# Mutating a minibinder against YncA

The target is the L-amino acid N-acyltransferase YncA from Lentibacter.

Target sequence: MHIRPASAVDARSLSELLNEIIALGGTTALKTLTKADMISWIVSNPAEYAFLIAEDERGEALGFQAIGPRKTLPPEACDIATFTRSGKAQLGIGSALFSATEKKAKALGYHWINATILNQNTGGQAYYQSRGFEPYKHTSERVFMRFPLH

Starting minibinder: SEEERRRLRDELLEEIHNLFFGGEAANMTPEQIREAVRRQRRLFEEVVDDEAARERLARLFERAERNPLAYLFLLFPMIMVLSRM

Structure prediction before any mutation:
Amino acid sequence: MHIRPASAVDARSLSELLNEIIALGGTTALKTLTKADMISWIVSNPAEYAFLIAEDERGEALGFQAIGPRKTLPPEACDIATFTRSGKAQLGIGSALFSATEKKAKALGYHWINATILNQNTGGQAYYQSRGFEPYKHTSERVFMRFPLH
Amino acid sequence: SEEERRRLRDELLEEIHNLFFGGEAANMTPEQIREAVRRQRRLFEEVVDDEAARERLARLFERAERNPLAYLFLLFPMIMVLSRM
Repeated sequence: MHIRPASAVDARSLSELLNEIIALGGTTALKTLTKADMISWIVSNPAEYAFLIAEDERGEALGFQAIGPRKTLPPEACDIATFTRSGKAQLGIGSALFSATEKKAKALGYHWINATILNQNTGGQAYYQSRGFEPYKHTSERVFMRFPLH
Repeated sequence: SEEERRRLRDELLEEIHNLFFGGEAANMTPEQIREAVRRQRRLFEEVVDDEAARERLARLFERAERNPLAYLFLLFPMIMVLSRM
């Protein structure tokens, strides 16, 4: 298993990972469309964002993690998204992804990472808690969790 | 007005952030996605005056309306356009 920045070469495998997470059919036509859009998405090269992929020995995507700024967060914080294969997601994959993401967030100058999770998404909350995130705010719909980078 | 356009842009950007970073898109039905795509396209075209950005996203909006699976691939390009305004 290798963790690295996502690039345009990952368009097909990321498309397949995201389709599996959504659990929708019709993958052939979507692959073609999604590959082109994924290439555009990845090569945008935003300085404040980072996209990390976990891949197996064959180059197939096991998981994907992204960070970036959010207007409603202070400028010293970034937001986080995590996508891992359902039913096959292992703590090792999520742990390795987050270790690399933590280093990248520090390198980009962020002081802490925010995760925003629906109250009913207990799996997402457990994942971030297992990484060391702690809740700091609750609304009727969502929990907000914080991971300090120092 | 320009102020109202900026407010609408910020509201749309927050909605898209929750869908992408919050993972909320995975909980939507196909009909909910189609309704969201139609509304979000109207708002996007109203608040974004960059013609190249509108053309670049137009195909993604059309694809997401026809195939809700494509919705996730619309969300990040929207964040990029809206956050840079």

All structures and binding effects described here are computed predictions, and none has been measured in an experiment.

## Trial 1: A26P

The binder's A26 lies in the loop after helix 1 and has no lasting contact with the target. With proline there, predicted affinity decreases sharply. The variant cannot be placed reliably on the target, perhaps because proline restricts the backbone and distorts the loop. The starting design remains the template, the sequence on which the next mutation is made.

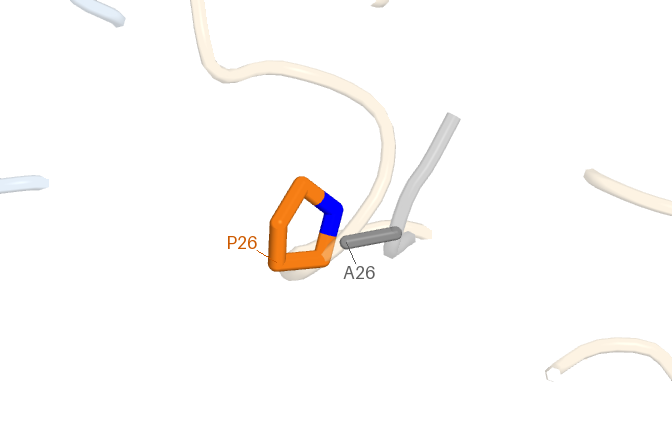
A26P, with the old side chain in gray and the new one in orange; target residues, blue in the close-ups, are too distant to appear here. Each close-up shows one of several predicted models, with close polar atoms joined by dashes; the description keeps to bonds found in a majority of the models.

## Trial 2: H17Y

Tyrosine replaces H17, a helix 1 residue that rests against the target's R70. Predicted affinity decreases, and no dependable binding mode emerges. The larger ring may fit poorly beside that arginine. The template keeps H17.

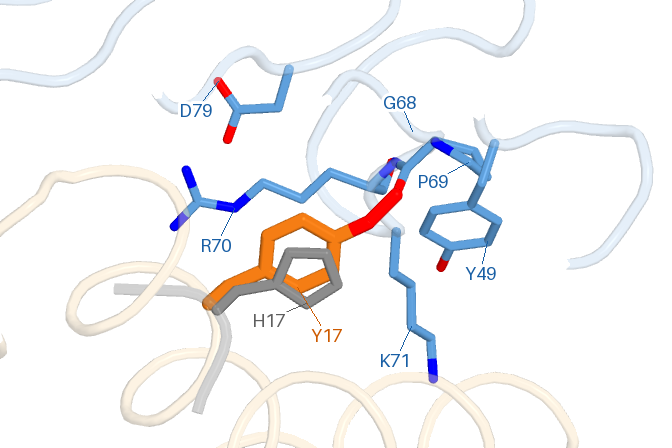
H17Y beside target residues including P69, R70 and K71.

## Trial 3: G22Y

G22, on binder helix 1, only grazes the target's T116. Changing it to tyrosine brings a large decrease in predicted affinity and leaves the binder's position uncertain. Glycine has no side chain, so it may be serving a spot with little room or an unusual backbone shape. It stays.

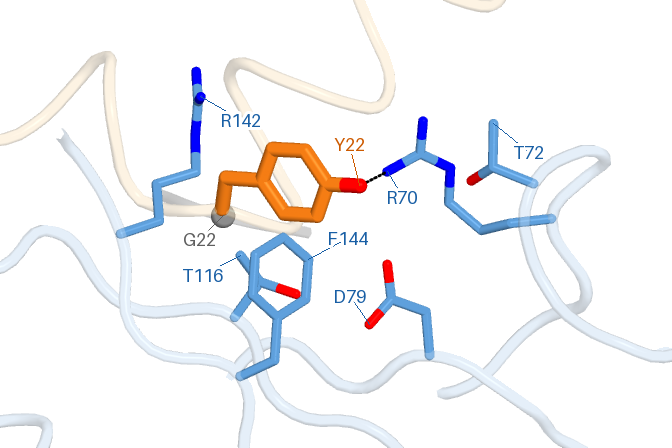
G22Y with target residues including R70, T116, R142 and F144.

## Trial 4: F76Y and I79V

Both mutations fall on binder helix 4, where F76 lies against the target's W41, Y49 and F51, and I79 brushes the same Y49. Predicted affinity decreases for the pair, which is dropped. There is no trustworthy arrangement to inspect, and this trial cannot separate the added hydroxyl at 76 from the shorter side chain at 79.

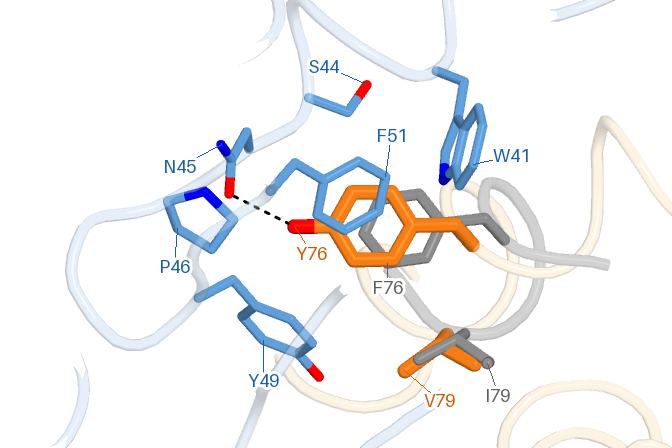
F76Y and I79V near target residues including W41, N45, Y49 and F51.

## Trial 5: F73L

Leucine takes the place of F73, which reaches from helix 4 to the target's S15 and L18. The result is a decrease in predicted affinity. L73 only skims target L18 and M38, and on helix 1, E14 loses its hydrogen bond and packing with target T72. The branched side chain may seat the binder differently, at a cost elsewhere in the interface. The template is unchanged.

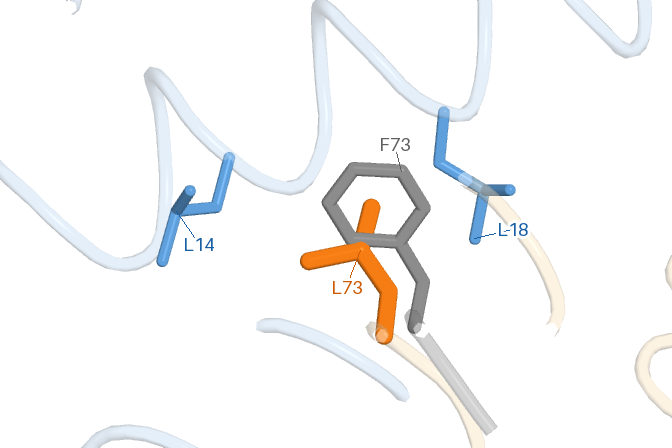
F73L near target L14 and L18, with the old binder superimposed on the new pose.

## Trial 6: E24A and F73Y

The binder's loop residue E24 leans on target L118 and forms a salt bridge with target R142. It becomes alanine, while F73, in contact with target S15 and L18, becomes tyrosine. Predicted affinity decreases steeply, with no well-defined complex. Losing the charge pair or burying a hydroxyl could each be costly, so neither mutation can be singled out. Both are discarded.

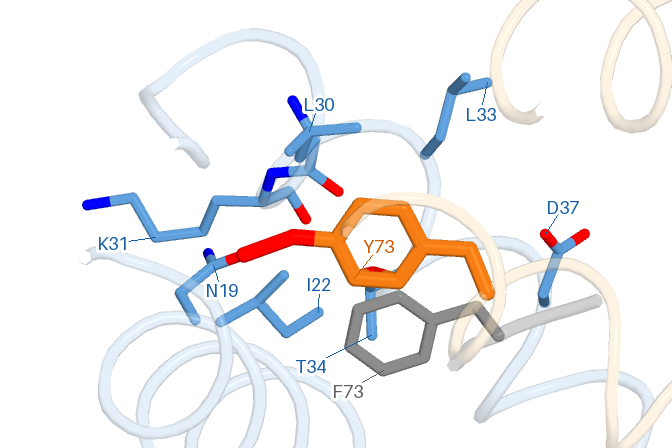
F73Y among target residues including N19, I22, L33 and D37.

## Trial 7: F76N

This trial puts asparagine in place of F76, the helix 4 ring that meets the target's W41, Y49 and F51. A large decrease in predicted affinity follows, and the binder finds no convincing placement. A small polar amide probably cannot cover this aromatic patch as a ring does. The mutation is dropped.

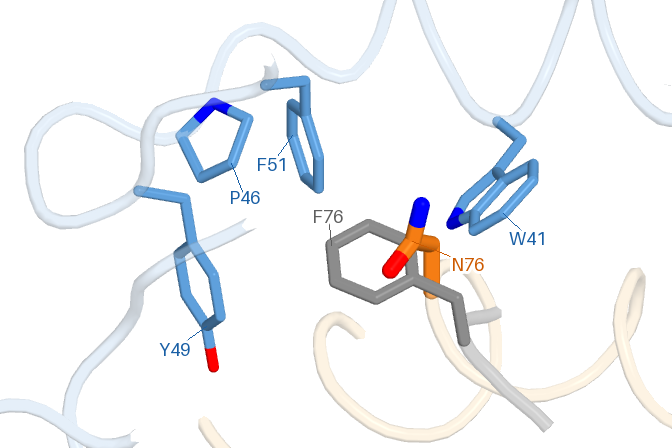
F76N, overlaid on the earlier design's pose, with target W41, P46, Y49 and F51.

## Trial 8: N27F

N27, in the loop after binder helix 1, makes only glancing contact with the target's L118. When it becomes phenylalanine, predicted affinity increases greatly. The ring settles against target L118 and N121, and it likely buries nonpolar surface that the short, polar asparagine leaves exposed. The N27F variant becomes the template.

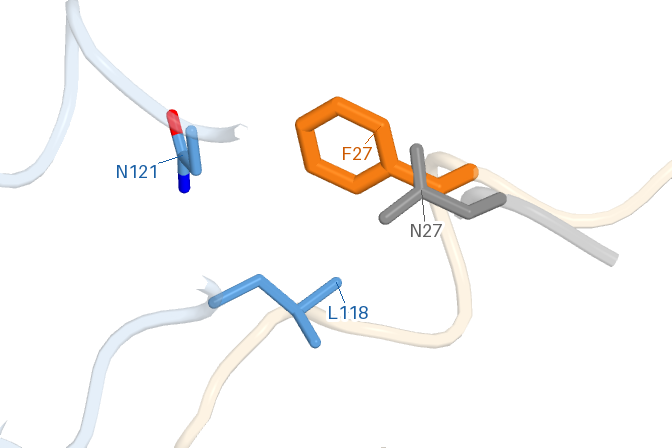
N27F next to target L118 and N121.

## Trial 9: F21K

In the template, F21 on helix 1 is surrounded by the target's Y49, A66, I67, D79, I80 and A81. Lysine here makes predicted affinity decrease sharply, and the complex is no longer reliably modelled. Although target D79 offers an opposite charge, much of this surface is nonpolar and probably favors a flat ring over a charged, flexible chain. F21 is retained.

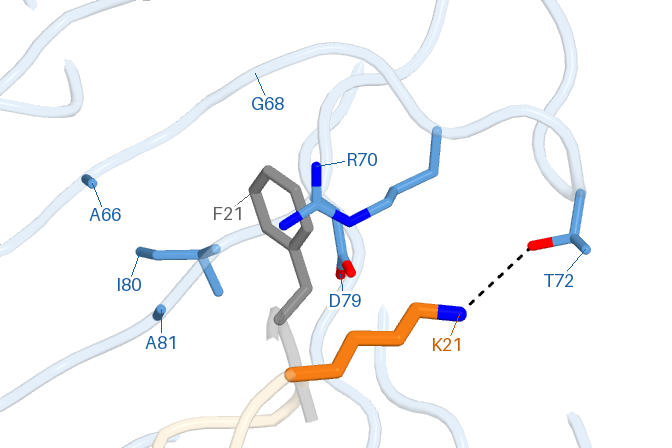
F21K facing target residues including A66, D79, I80 and A81.

## Trial 10: P77G

Glycine replaces P77, a helix 4 residue that lightly touches the target's W41 in this template. Predicted affinity decreases. G77 has no consistent partner and the binder shifts, so that its R63 loses a salt bridge to target D37 and its L69 leaves target A29. The rigid proline may hold helix 4 in a shape that supports these other contacts, and the template keeps it.

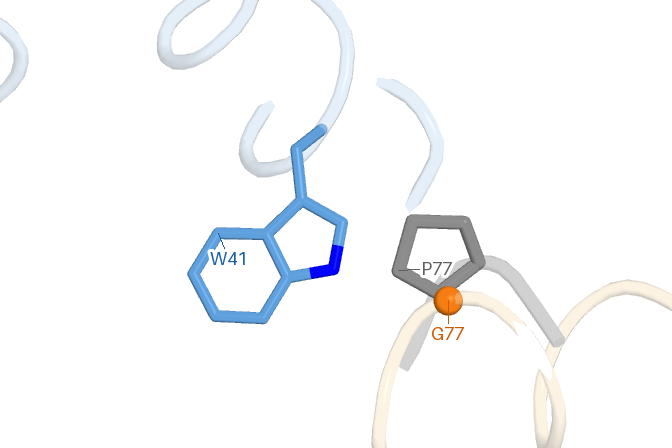
P77G beside target W41.

## Trial 11: G22Y

The tyrosine substitution at helix 1 position 22 is now made on the template carrying F27, where G22 still just reaches target T116. Predicted affinity again decreases by a wide margin, with no credible placement. Added contact in the loop apparently does not relieve whatever limits this position, so G22 remains.

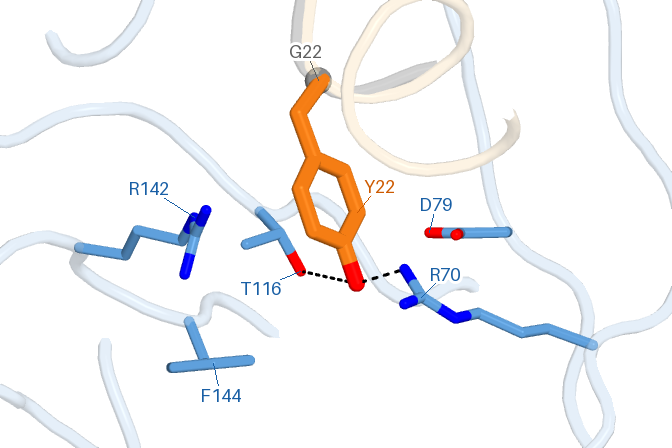
G22Y with target R70, D79, T116, R142 and F144.

## Trial 12: E24D

Aspartate keeps the charge of the binder's E24 but shortens this loop side chain, which contacts target L118 and pairs with target R142. Predicted affinity decreases strongly. Yet D24 preserves both interactions, while binder H17 gains a hydrogen bond to the backbone of target P69 and binder L69 loses contact with target A29. These changes do not explain so large a loss. E24 stays.

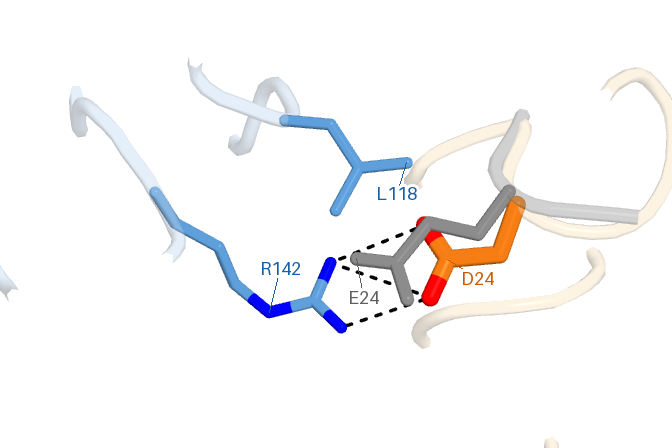
E24D with target L118 and R142.

## Trial 13: L69S and F73A

Two hydrophobic side chains on helix 4 shrink together. Beforehand, L69 contacts the target's L24, T28 and A29, and F73 contacts its S15, L18, L33 and M38. Predicted affinity increases.

S69 now lies against target T32 and forms a backbone hydrogen bond with it, A73 meets target D37, and the binder's L72 gains contact with target L33. Smaller residues may let the helix settle against this target loop, though the trial does not show which mutation matters more. Both enter the template.

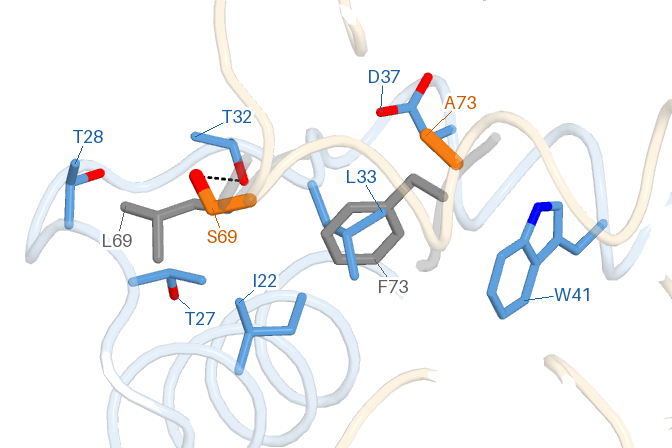
L69S and F73A near target residues including T32, L33 and D37.

## Trial 14: F76Y

This time F76 on helix 4 is the only residue changed, gaining a hydroxyl on the ring that contacts target W41, Y49 and F51. The outcome is an increase in predicted affinity. Y76 keeps those aromatic partners and adds a hydrogen bond to target N45. That bond plausibly outweighs the packing lost by binder F21, L72 and A73 against target Y49, L33 and D37, respectively.

Y76 joins the template. The loss in trial 4 may therefore reflect I79V, or the different sequence in which tyrosine is tested there.

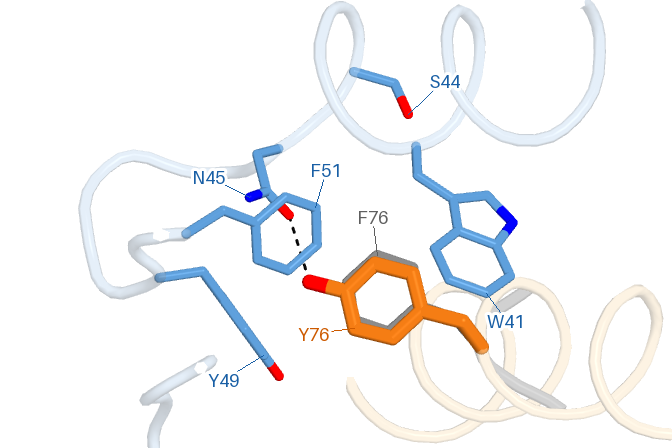
F76Y with target W41, S44, N45, Y49 and F51.

## Trial 15: F27T

The binder's loop residue F27, which covers target L118 and N121, becomes threonine. Predicted affinity decreases greatly. T27 hardly reaches L118, and binder D10 loses its packing against target K71. New contacts from binder P30 to target L24 and from binder S69 to target N19 do not compensate. Threonine is probably too small to stand in for the ring, and F27 is kept.

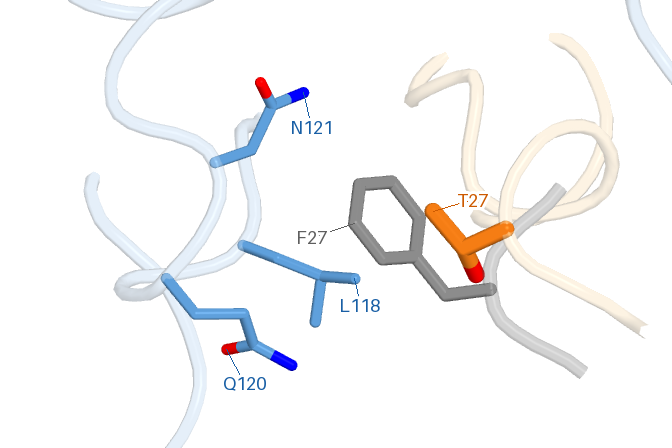
F27T near target L118, Q120 and N121.

## Trial 16: A26V

Valine replaces the loop residue A26, which in the current template grazes target I22. A decrease in predicted affinity results. V26 gains contact with target I21, but its binder neighbor F27 comes away from target L118. The new contact seems to be bought at the expense of a more valuable one, and alanine stays.

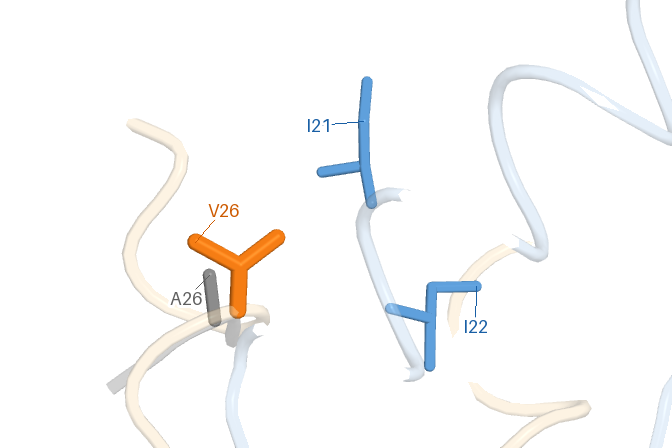
A26V beside target I21 and I22.

## Trial 17: F27N and Y76F

Two binder positions return to their starting residues. In the template, F27 in the loop contacts target L118 and N121, while Y76 on helix 4 sits among target W41, Y49 and F51 and hydrogen-bonds to N45. Predicted affinity decreases sharply.

N27 retains only a faint contact with target L118, and F76 keeps the aromatic packing without the hydrogen bond. Binder F21 also leaves target A66, while binder A73 regains target D37. The loss agrees with the separate gains in trials 8 and 14, and neither reversal is adopted.

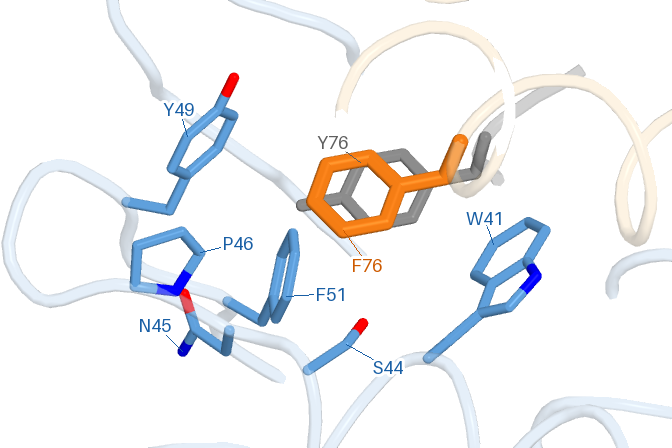
Y76F among target residues including W41, N45, Y49 and F51.

## Trial 18: F27R

Arginine is substituted for F27, the loop ring lying on target L118 and N121. Predicted affinity shows a large decrease, and the binder's placement becomes uncertain. Together with the asparagine and threonine results, this suggests that length alone is not enough and that the target leucine needs a broad, nonpolar partner. The template retains F27.

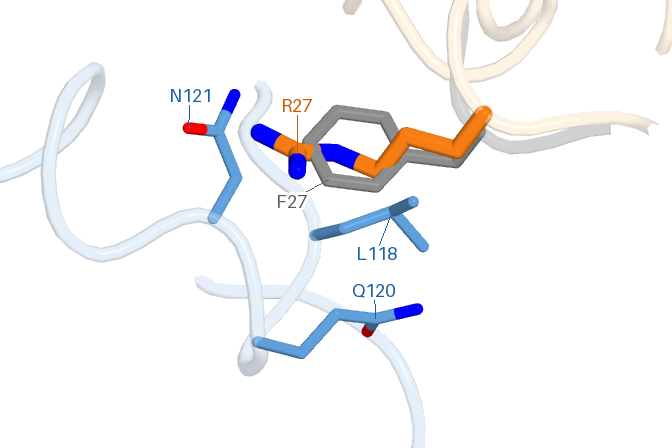
F27R, overlaid on the earlier design's pose, with target L118, Q120 and N121.

## Trial 19: I33A and A73L

The binder's I33, on helix 2, has no regular target contact and becomes alanine. A73, on helix 4, lightly touches target T32, L33, D37 and W41 and becomes leucine. Predicted affinity decreases.

A33 still has no stable partner, whereas L73 presses against target L18, L33, M38 and W41, and binder F21 regains target Y49. The added contacts do not explain the loss. Leucine may crowd the interface, or removing isoleucine may weaken the binder's own fold, and the trial cannot tell these apart. Neither mutation is kept.

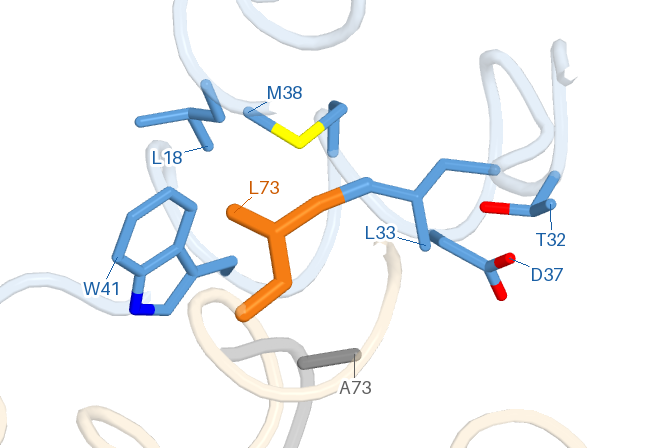
A73L with target L18, T32, L33, D37, M38 and W41.

## The design with N27F, L69S, F73A and F76Y

The best design overall is the template from trial 14, which carries these four mutations. Its predicted affinity is far higher than that of the starting minibinder, and its interface is modelled with confidence.

Final sequence: SEEERRRLRDELLEEIHNLFFGGEAAFMTPEQIREAVRRQRRLFEEVVDDEAARERLARLFERAERNPSAYLALLYPMIMVLSRM

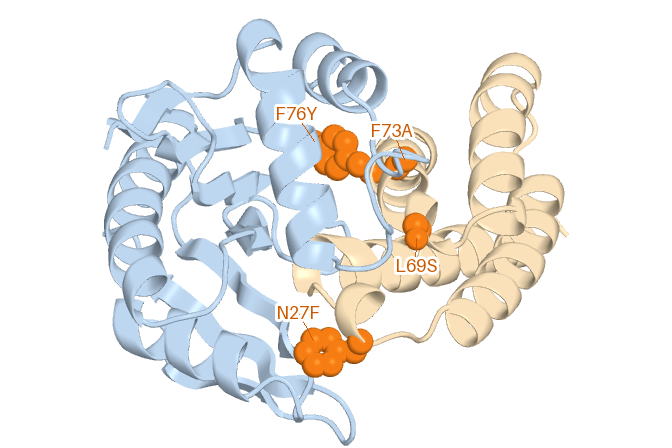
The whole final complex, with the target in pale blue, the binder in pale orange and the side chains that differ from the start as orange spheres.

## What this target wants from a binder

The predictions favor aromatic side chains at binder positions 21, 27 and 76. F21 lies on the target's strands around A66, I67, I80 and A81, and F27 covers target L118 and N121. Position 76 needs a ring against target W41, Y49 and F51, and in the final setting tyrosine is preferred, probably because it also reaches target N45. The small polar or charged replacements tried at these sites all give much lower predicted affinity.

Polar contacts surround these anchors. Glutamate is favored over aspartate at binder position 24, opposite target R142. The final model also pairs binder D10, E14 and R63 with target K71, R70 and D37, respectively, and gives binder N18 a hydrogen bond to target R70. Binder F20, L72 and M80 add nonpolar packing. Apart from E24, these residues are untested by mutation.

Near the target's T32 loop, the predictions favor small residues, serine at binder position 69 and alanine at 73, with the evidence applying to the pair. They also favor keeping the binder's H17, G22, A26 and P77. The last three make little direct contact and may instead preserve its shape or leave room for neighbors. The changes to avoid are bulk at 22, proline or valine at 26, glycine at 77 and probably leucine at 73. A new contact is no guarantee of higher predicted affinity, especially when it displaces an aromatic anchor.